# Tuning a nanobody against a bacterial UPF0102 protein

The target is the bacterial UPF0102 protein DRQ17_01990, and the binder is a nanobody (VHH).

Target sequence: MVHAPYTGGHSDLSPKYRDIGEKTAVDFLLKKGYKILEKNFRFGKLEVDIIALKNDTIVFVEVKRREKSDFGSPEEFVDARKQRRVMKVAKFYMSRNGLFDTHHVRFDVISITGEEILHIEGAYREH

Starting nanobody: QVQLQESGGGLVQAGGSLRLSCAASGRTFDLGNLGWFRQAPGKEREFVAAVMLYLNSTYNADSVKGRFTISRDNAKNTVSLQMNSLKPEDTAVYYCAASFFASDSEEDYDYWGQGTQVTVSS

The site centres on the target's strand residues K35 to K39 and L53, flanked by helix residues L30 and N97 and loop residues L99 and H103. The nanobody meets it with all three binding loops, CDR1, CDR2 and CDR3. Numbering runs sequentially along each chain and follows no antibody scheme.

All structures and binding changes here come from computer prediction, not from lab measurement. Each mutant is compared with the parent sequence, meaning the best design so far.

## 1. Y59L

Q: Binder Y59, in CDR2, has no lasting contact with the target. Should I expect Y59L to boost binding?

A: No, expect a decline. Leucine makes no lasting contact either, and the nanobody shifts. Contacts do not explain the loss, though the tyrosine may support the loop.

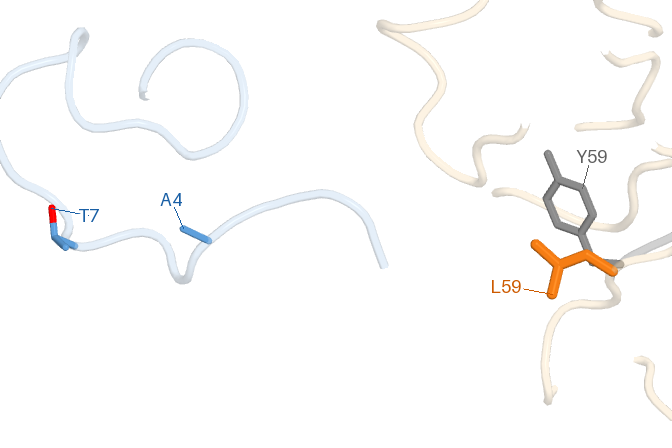
Y59L near target A4 and T7, with the old side chain gray, the new one orange and target residues blue. These views use one predicted model apiece and draw its polar contacts as dashes; some don't hold up in repeat predictions, and the text doesn't count them.

## 2. D104E

Q: Binder D104, in CDR3, has no consistent target partner. Claim: the D104E mutant binds better than the parent sequence. Agree or disagree?

A: Disagree; it is predicted to be about equal, so the swap is not kept. The pose moves, but glutamate finds no partner either. Keeping the negative charge probably makes this a mild change.

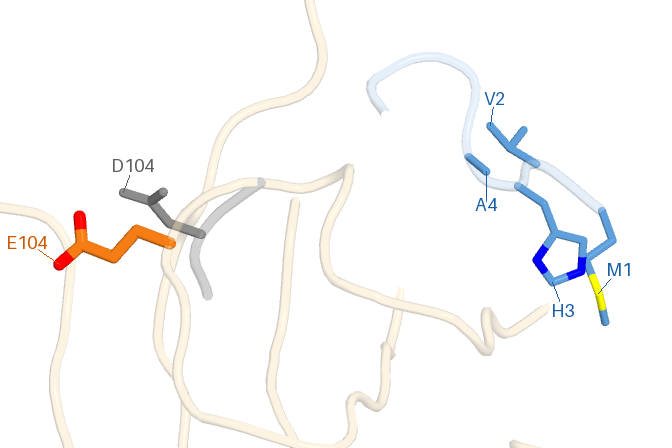
D104E with target M1, V2, H3 and A4.

## 3. L55Y

Q: Binder L55, in CDR2, rests against target N97 and L99. Is there any binding benefit from L55Y?

A: None. It is a large predicted liability, and the mutant cannot be placed reliably on the target. Tyrosine's ring may be too bulky for a spot that fits leucine.

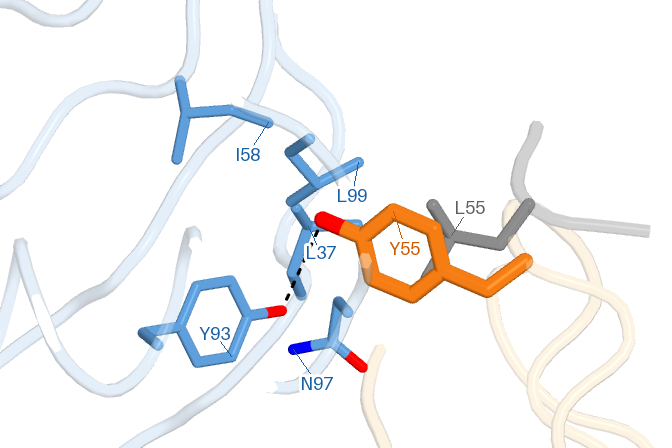
L55Y with target L37, I58, Y93, N97 and L99.

## 4. S103N

Q: Binder S103, in CDR3, does not steadily touch the target. True or false: S103N would cost the nanobody some binding.

A: True, much of the predicted binding is lost, and no convincing complex emerges. No direct contact accounts for this; perhaps the loop needs a small residue here to hold its shape.

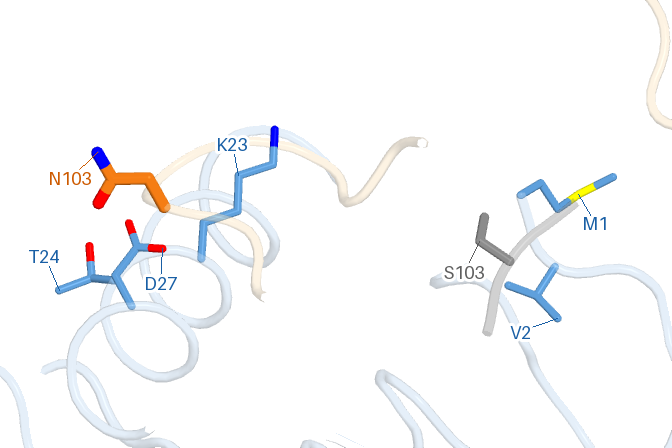
S103N overlaid on the parent's pose, near target K23, T24 and D27.

## 5. D104P

Q: Binder D104 has no regular target contact to give up. Should I expect D104P to boost binding?

A: No, expect a steep decline. In an altered pose, proline meets target L13 and binder M52 meets target L37, but these gains do not compensate. Proline removes a charge and restricts the backbone, and either could distort CDR3.

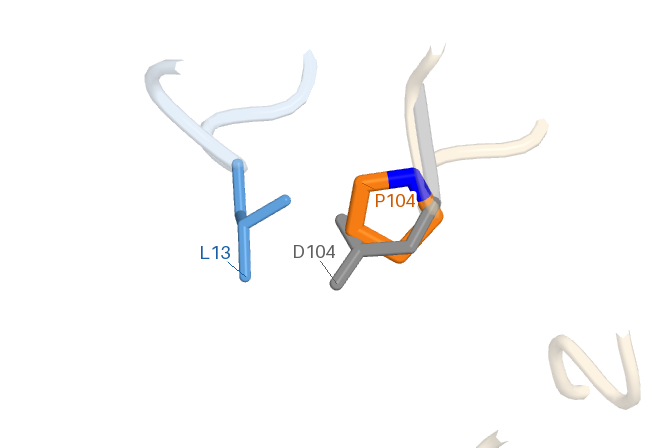
D104P beside target L13, with the parent overlaid on the mutant's pose.

## 6. D108N

Q: Binder D108, in CDR3, only grazes target K39. Claim: the D108N mutant is a better binder than the parent sequence. Agree or disagree?

A: Disagree; it is predicted to bind worse. The nanobody moves, bringing both the asparagine and its own F101 against target K16. The lost negative charge may have been useful near these target lysines.

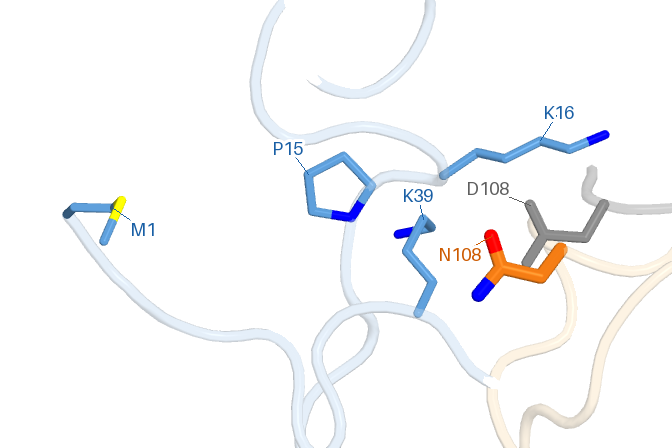
D108N with target M1, P15, K16 and K39.

## 7. D104G

Q: D104G strips away a CDR3 side chain that has no steady target partner. Is there any binding benefit?

A: None, it is a predicted liability. As the pose changes, glycine brushes target L13 and binder M52 reaches target L37. Binder S105 also leans on target P15 and hydrogen-bonds to its backbone. Since glutamate is tolerated at 104 while proline and glycine are not, the loop may need the charge, ordinary backbone flexibility, or both.

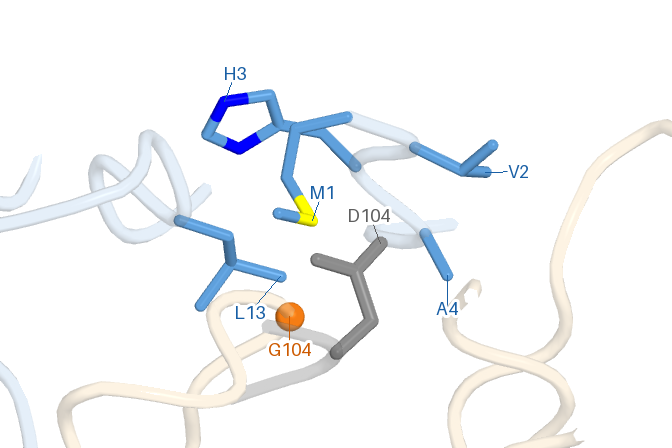
D104G with target M1 to A4 and L13.

## 8. L55D

Q: Binder L55 lays a nonpolar side chain against target N97 and L99. True or false: L55D would cost some binding.

A: True, predicted binding falls sharply, leaving no trustworthy pose. Burying a charge beside target L99 is probably costly. With tyrosine also failing, this spot seems to need both leucine's size and its nonpolar character.

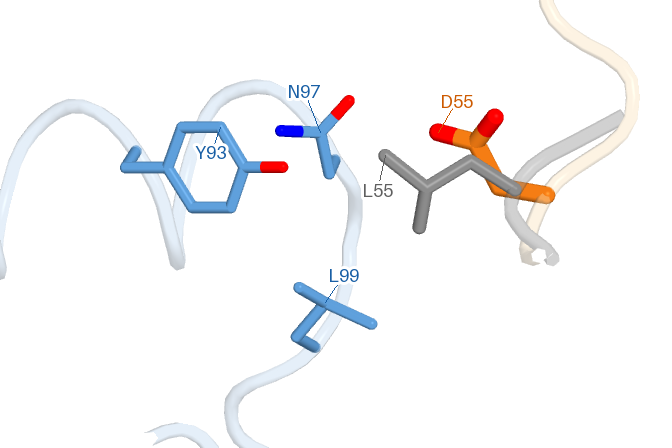
L55D overlaid on the parent's pose, with target Y93, N97 and L99.

## 9. Y54L

Q: Binder Y54, in CDR2, lies against target L37, L53 and H103 and hydrogen-bonds to that histidine. Should I expect Y54L to boost binding?

A: No, expect a large drop, with no dependable placement on the target. Leucine is hydrophobic but offers neither the broad ring nor the hydroxyl, and this swap cannot tell us which matters more.

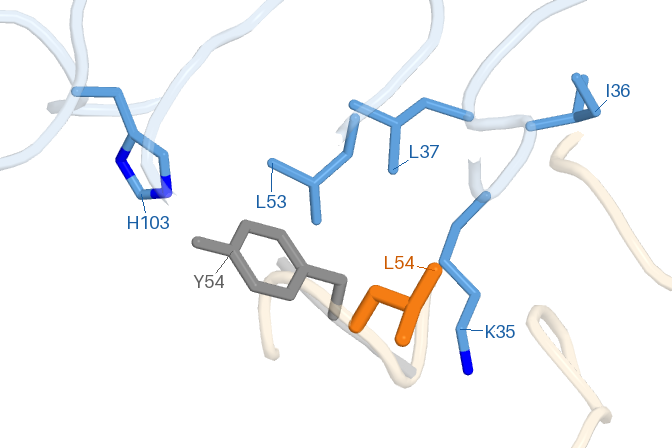
Y54L with target K35, I36, L37, L53 and H103.

## 10. S105W

Q: Binder S105, in CDR3, holds no stable target contact. Claim: the S105W mutant binds better than the parent sequence. Agree or disagree?

A: Disagree; modelled binding is about equal, and serine stays. Tryptophan reaches target H10 in a shifted pose, but this contact outside the main site apparently adds little.

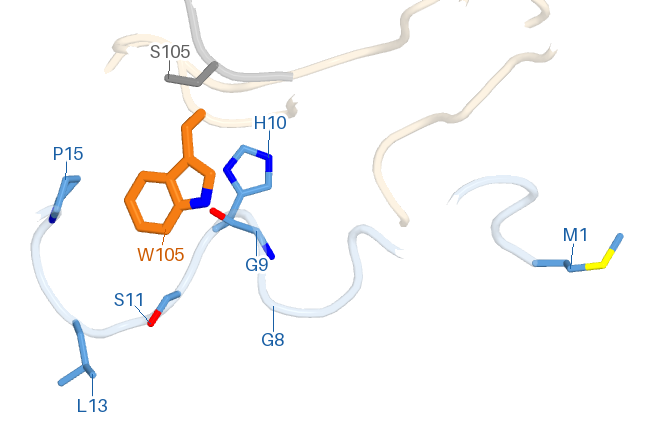
S105W with target G8 to S11, L13 and P15.

## 11. F100L

Q: Binder F100, in CDR3, sits against target L30. Does F100L bring any binding benefit?

A: No benefit and no harm are predicted, so phenylalanine stays. The pose adjusts, and leucine just skims target L30 and I36. A smaller hydrophobic side chain seems sufficient here.

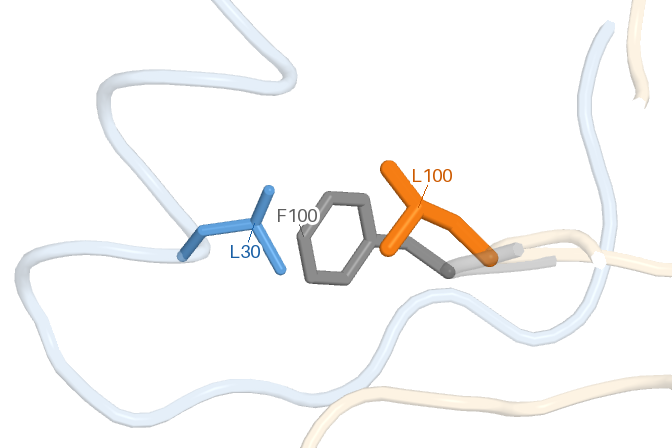
F100L beside target L30.

## 12. F101L

Q: Binder F101, next along CDR3, presses on target I36 and K39. True or false: F101L would cost some binding.

A: True, the predicted loss is large, and the mutant has no reliable pose. The flat ring probably covers the strand in a way leucine cannot. The same swap can thus fare very differently at neighbouring positions.

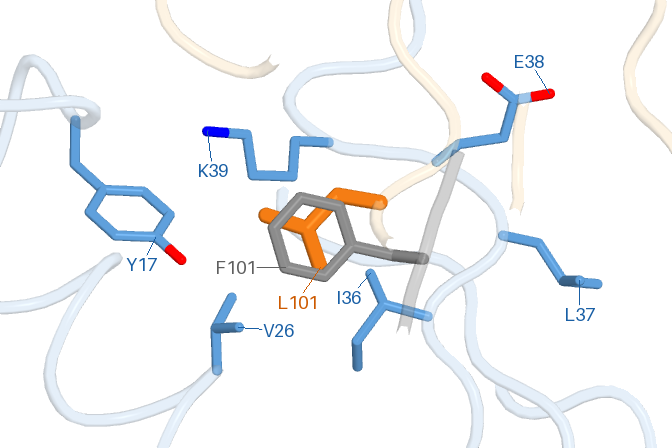
F101L with target Y17, V26 and I36 to K39.

## 13. A102R

Q: Binder A102, in CDR3, lightly brushes target L37 and E38. Should I expect A102R to boost binding?

A: Yes, a boost is predicted, and this mutant becomes the parent sequence. In the new pose, arginine lies against target E38 and its backbone hydrogen-bonds to the backbone of target L37. Binder M52 also gains contact with that leucine. A longer, positive side chain suits the acidic neighbour and may help seat CDR3 along the strand.

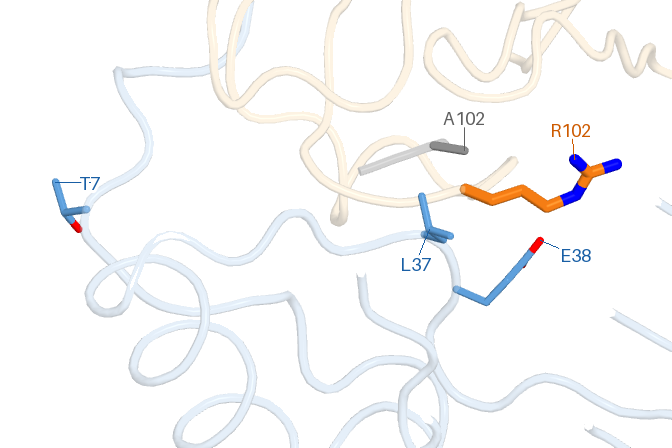
A102R with target T7, L37 and E38.

## 14. Y54E

Q: Binder Y54 still touches target L37, L53 and H103, with a hydrogen bond to the last. Claim: adding Y54E improves on the parent sequence. Agree or disagree?

A: Disagree; it is predicted to bind worse. In a changed pose, glutamate keeps target L53 and forms a salt bridge with target K35, but loses target L37 and H103. Binder L55 picks up target L37, and binder D110 pairs with target K16. The new salt bridges apparently cannot replace tyrosine's packing and hydrogen bond.

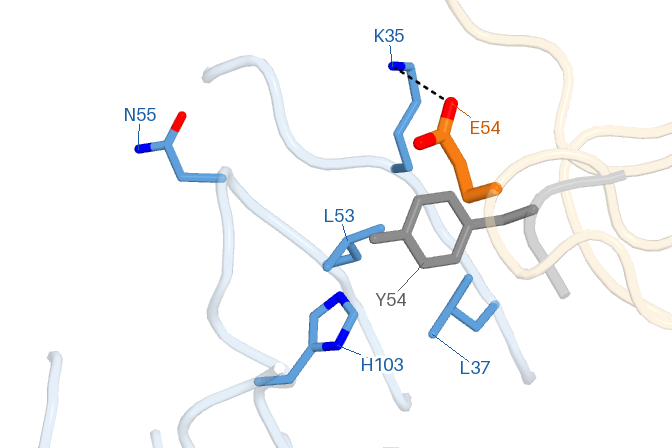
Y54E with target K35, L37, L53, N55 and H103.

## 15. R102H

Q: Binder R102 rests on target E38 and shares a backbone hydrogen bond with target L37. Is there any binding benefit from R102H?

A: The prediction shows neither benefit nor harm, so arginine stays. Histidine keeps both interactions and adds a hydrogen bond to target E38. As the pose moves, binder D30 meets target L30 and binder M52 leaves target L37. The advantage over alanine may therefore lie in the shared backbone bond and packing more than in a full positive charge.

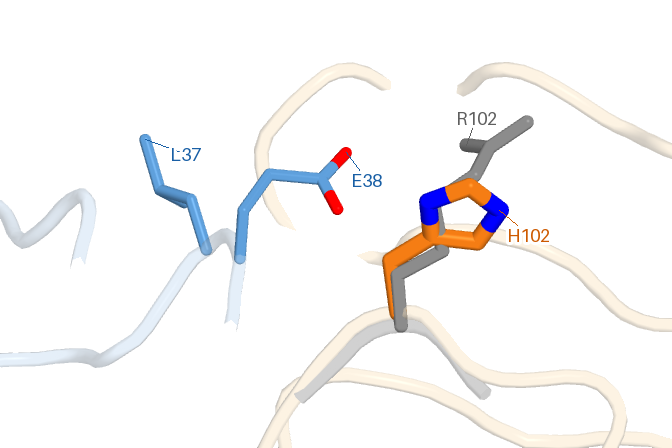
R102H with target L37 and E38.

## 16. M52L

Q: Binder M52, in CDR2, lies against target L37 in the parent sequence. True or false: M52L would cost some binding.

A: False; it gains predicted binding, and the swap is kept. The pose shifts, yet leucine touches the same target residue, so the partner alone does not explain the gain. Its branched, less flexible side chain may fit more snugly.

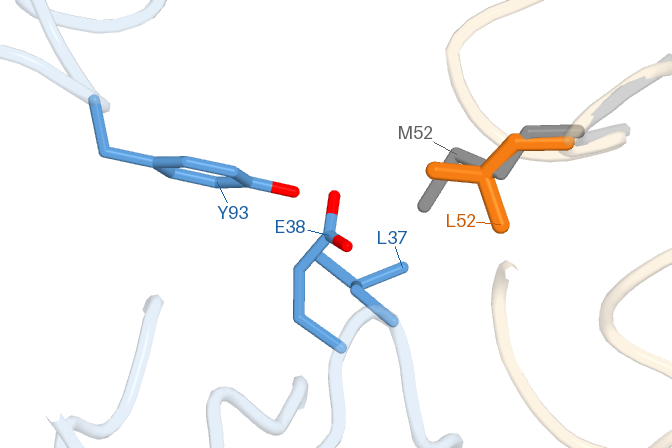
M52L with target L37, E38 and Y93.

## What this target wants from a binder

The best design is M52L+A102R, predicted to bind far better than the starting nanobody, with a confidently modelled interface.

Final nanobody: QVQLQESGGGLVQAGGSLRLSCAASGRTFDLGNLGWFRQAPGKEREFVAAVLLYLNSTYNADSVKGRFTISRDNAKNTVSLQMNSLKPEDTAVYYCAASFFRSDSEEDYDYWGQGTQVTVSS

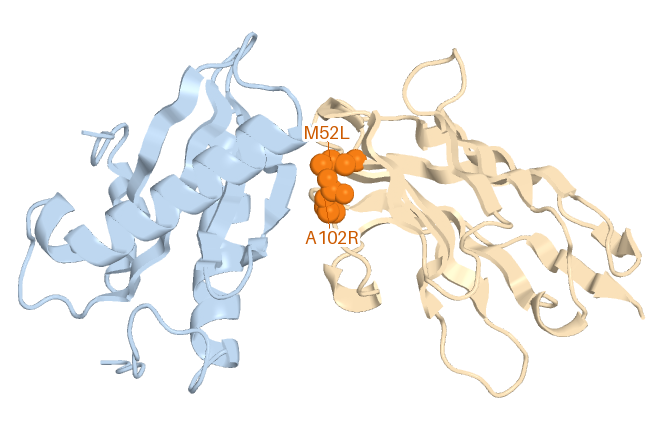
The final complex, with the target pale blue, the binder pale orange and the M52L+A102R side chains as orange spheres.

The predictions favor a binder that grips the target strand from K35 to K39. Binder F29 hydrogen-bonds through its backbone to target K35, while binder R102 pairs with the backbone of target L37. Arginine and histidine serve about equally at 102. In the final model, arginine also forms a salt bridge with target E38, although it sits near the like charge of target R96.

Around these bonds, the predictions favor closely fitted hydrophobic side chains: leucine at binder 52 for target L37, tyrosine at 54 for target L37, L53 and H103, leucine at 55 for target N97 and L99, and phenylalanine at 101 for target I36, E38 and K39. Binder D30 and F100 both touch target L30, and position 100 accepts leucine as well.

The predictions argue against removing the binder's rings at 54 and 101, or putting a bulky ring or an acid at 55. They also favor keeping binder Y59, S103 and acidic residues at 104 and 108, although these hardly touch the target. Avoid trading them for contacts with the target's N-terminal stretch, which bring no predicted gain in these mutants.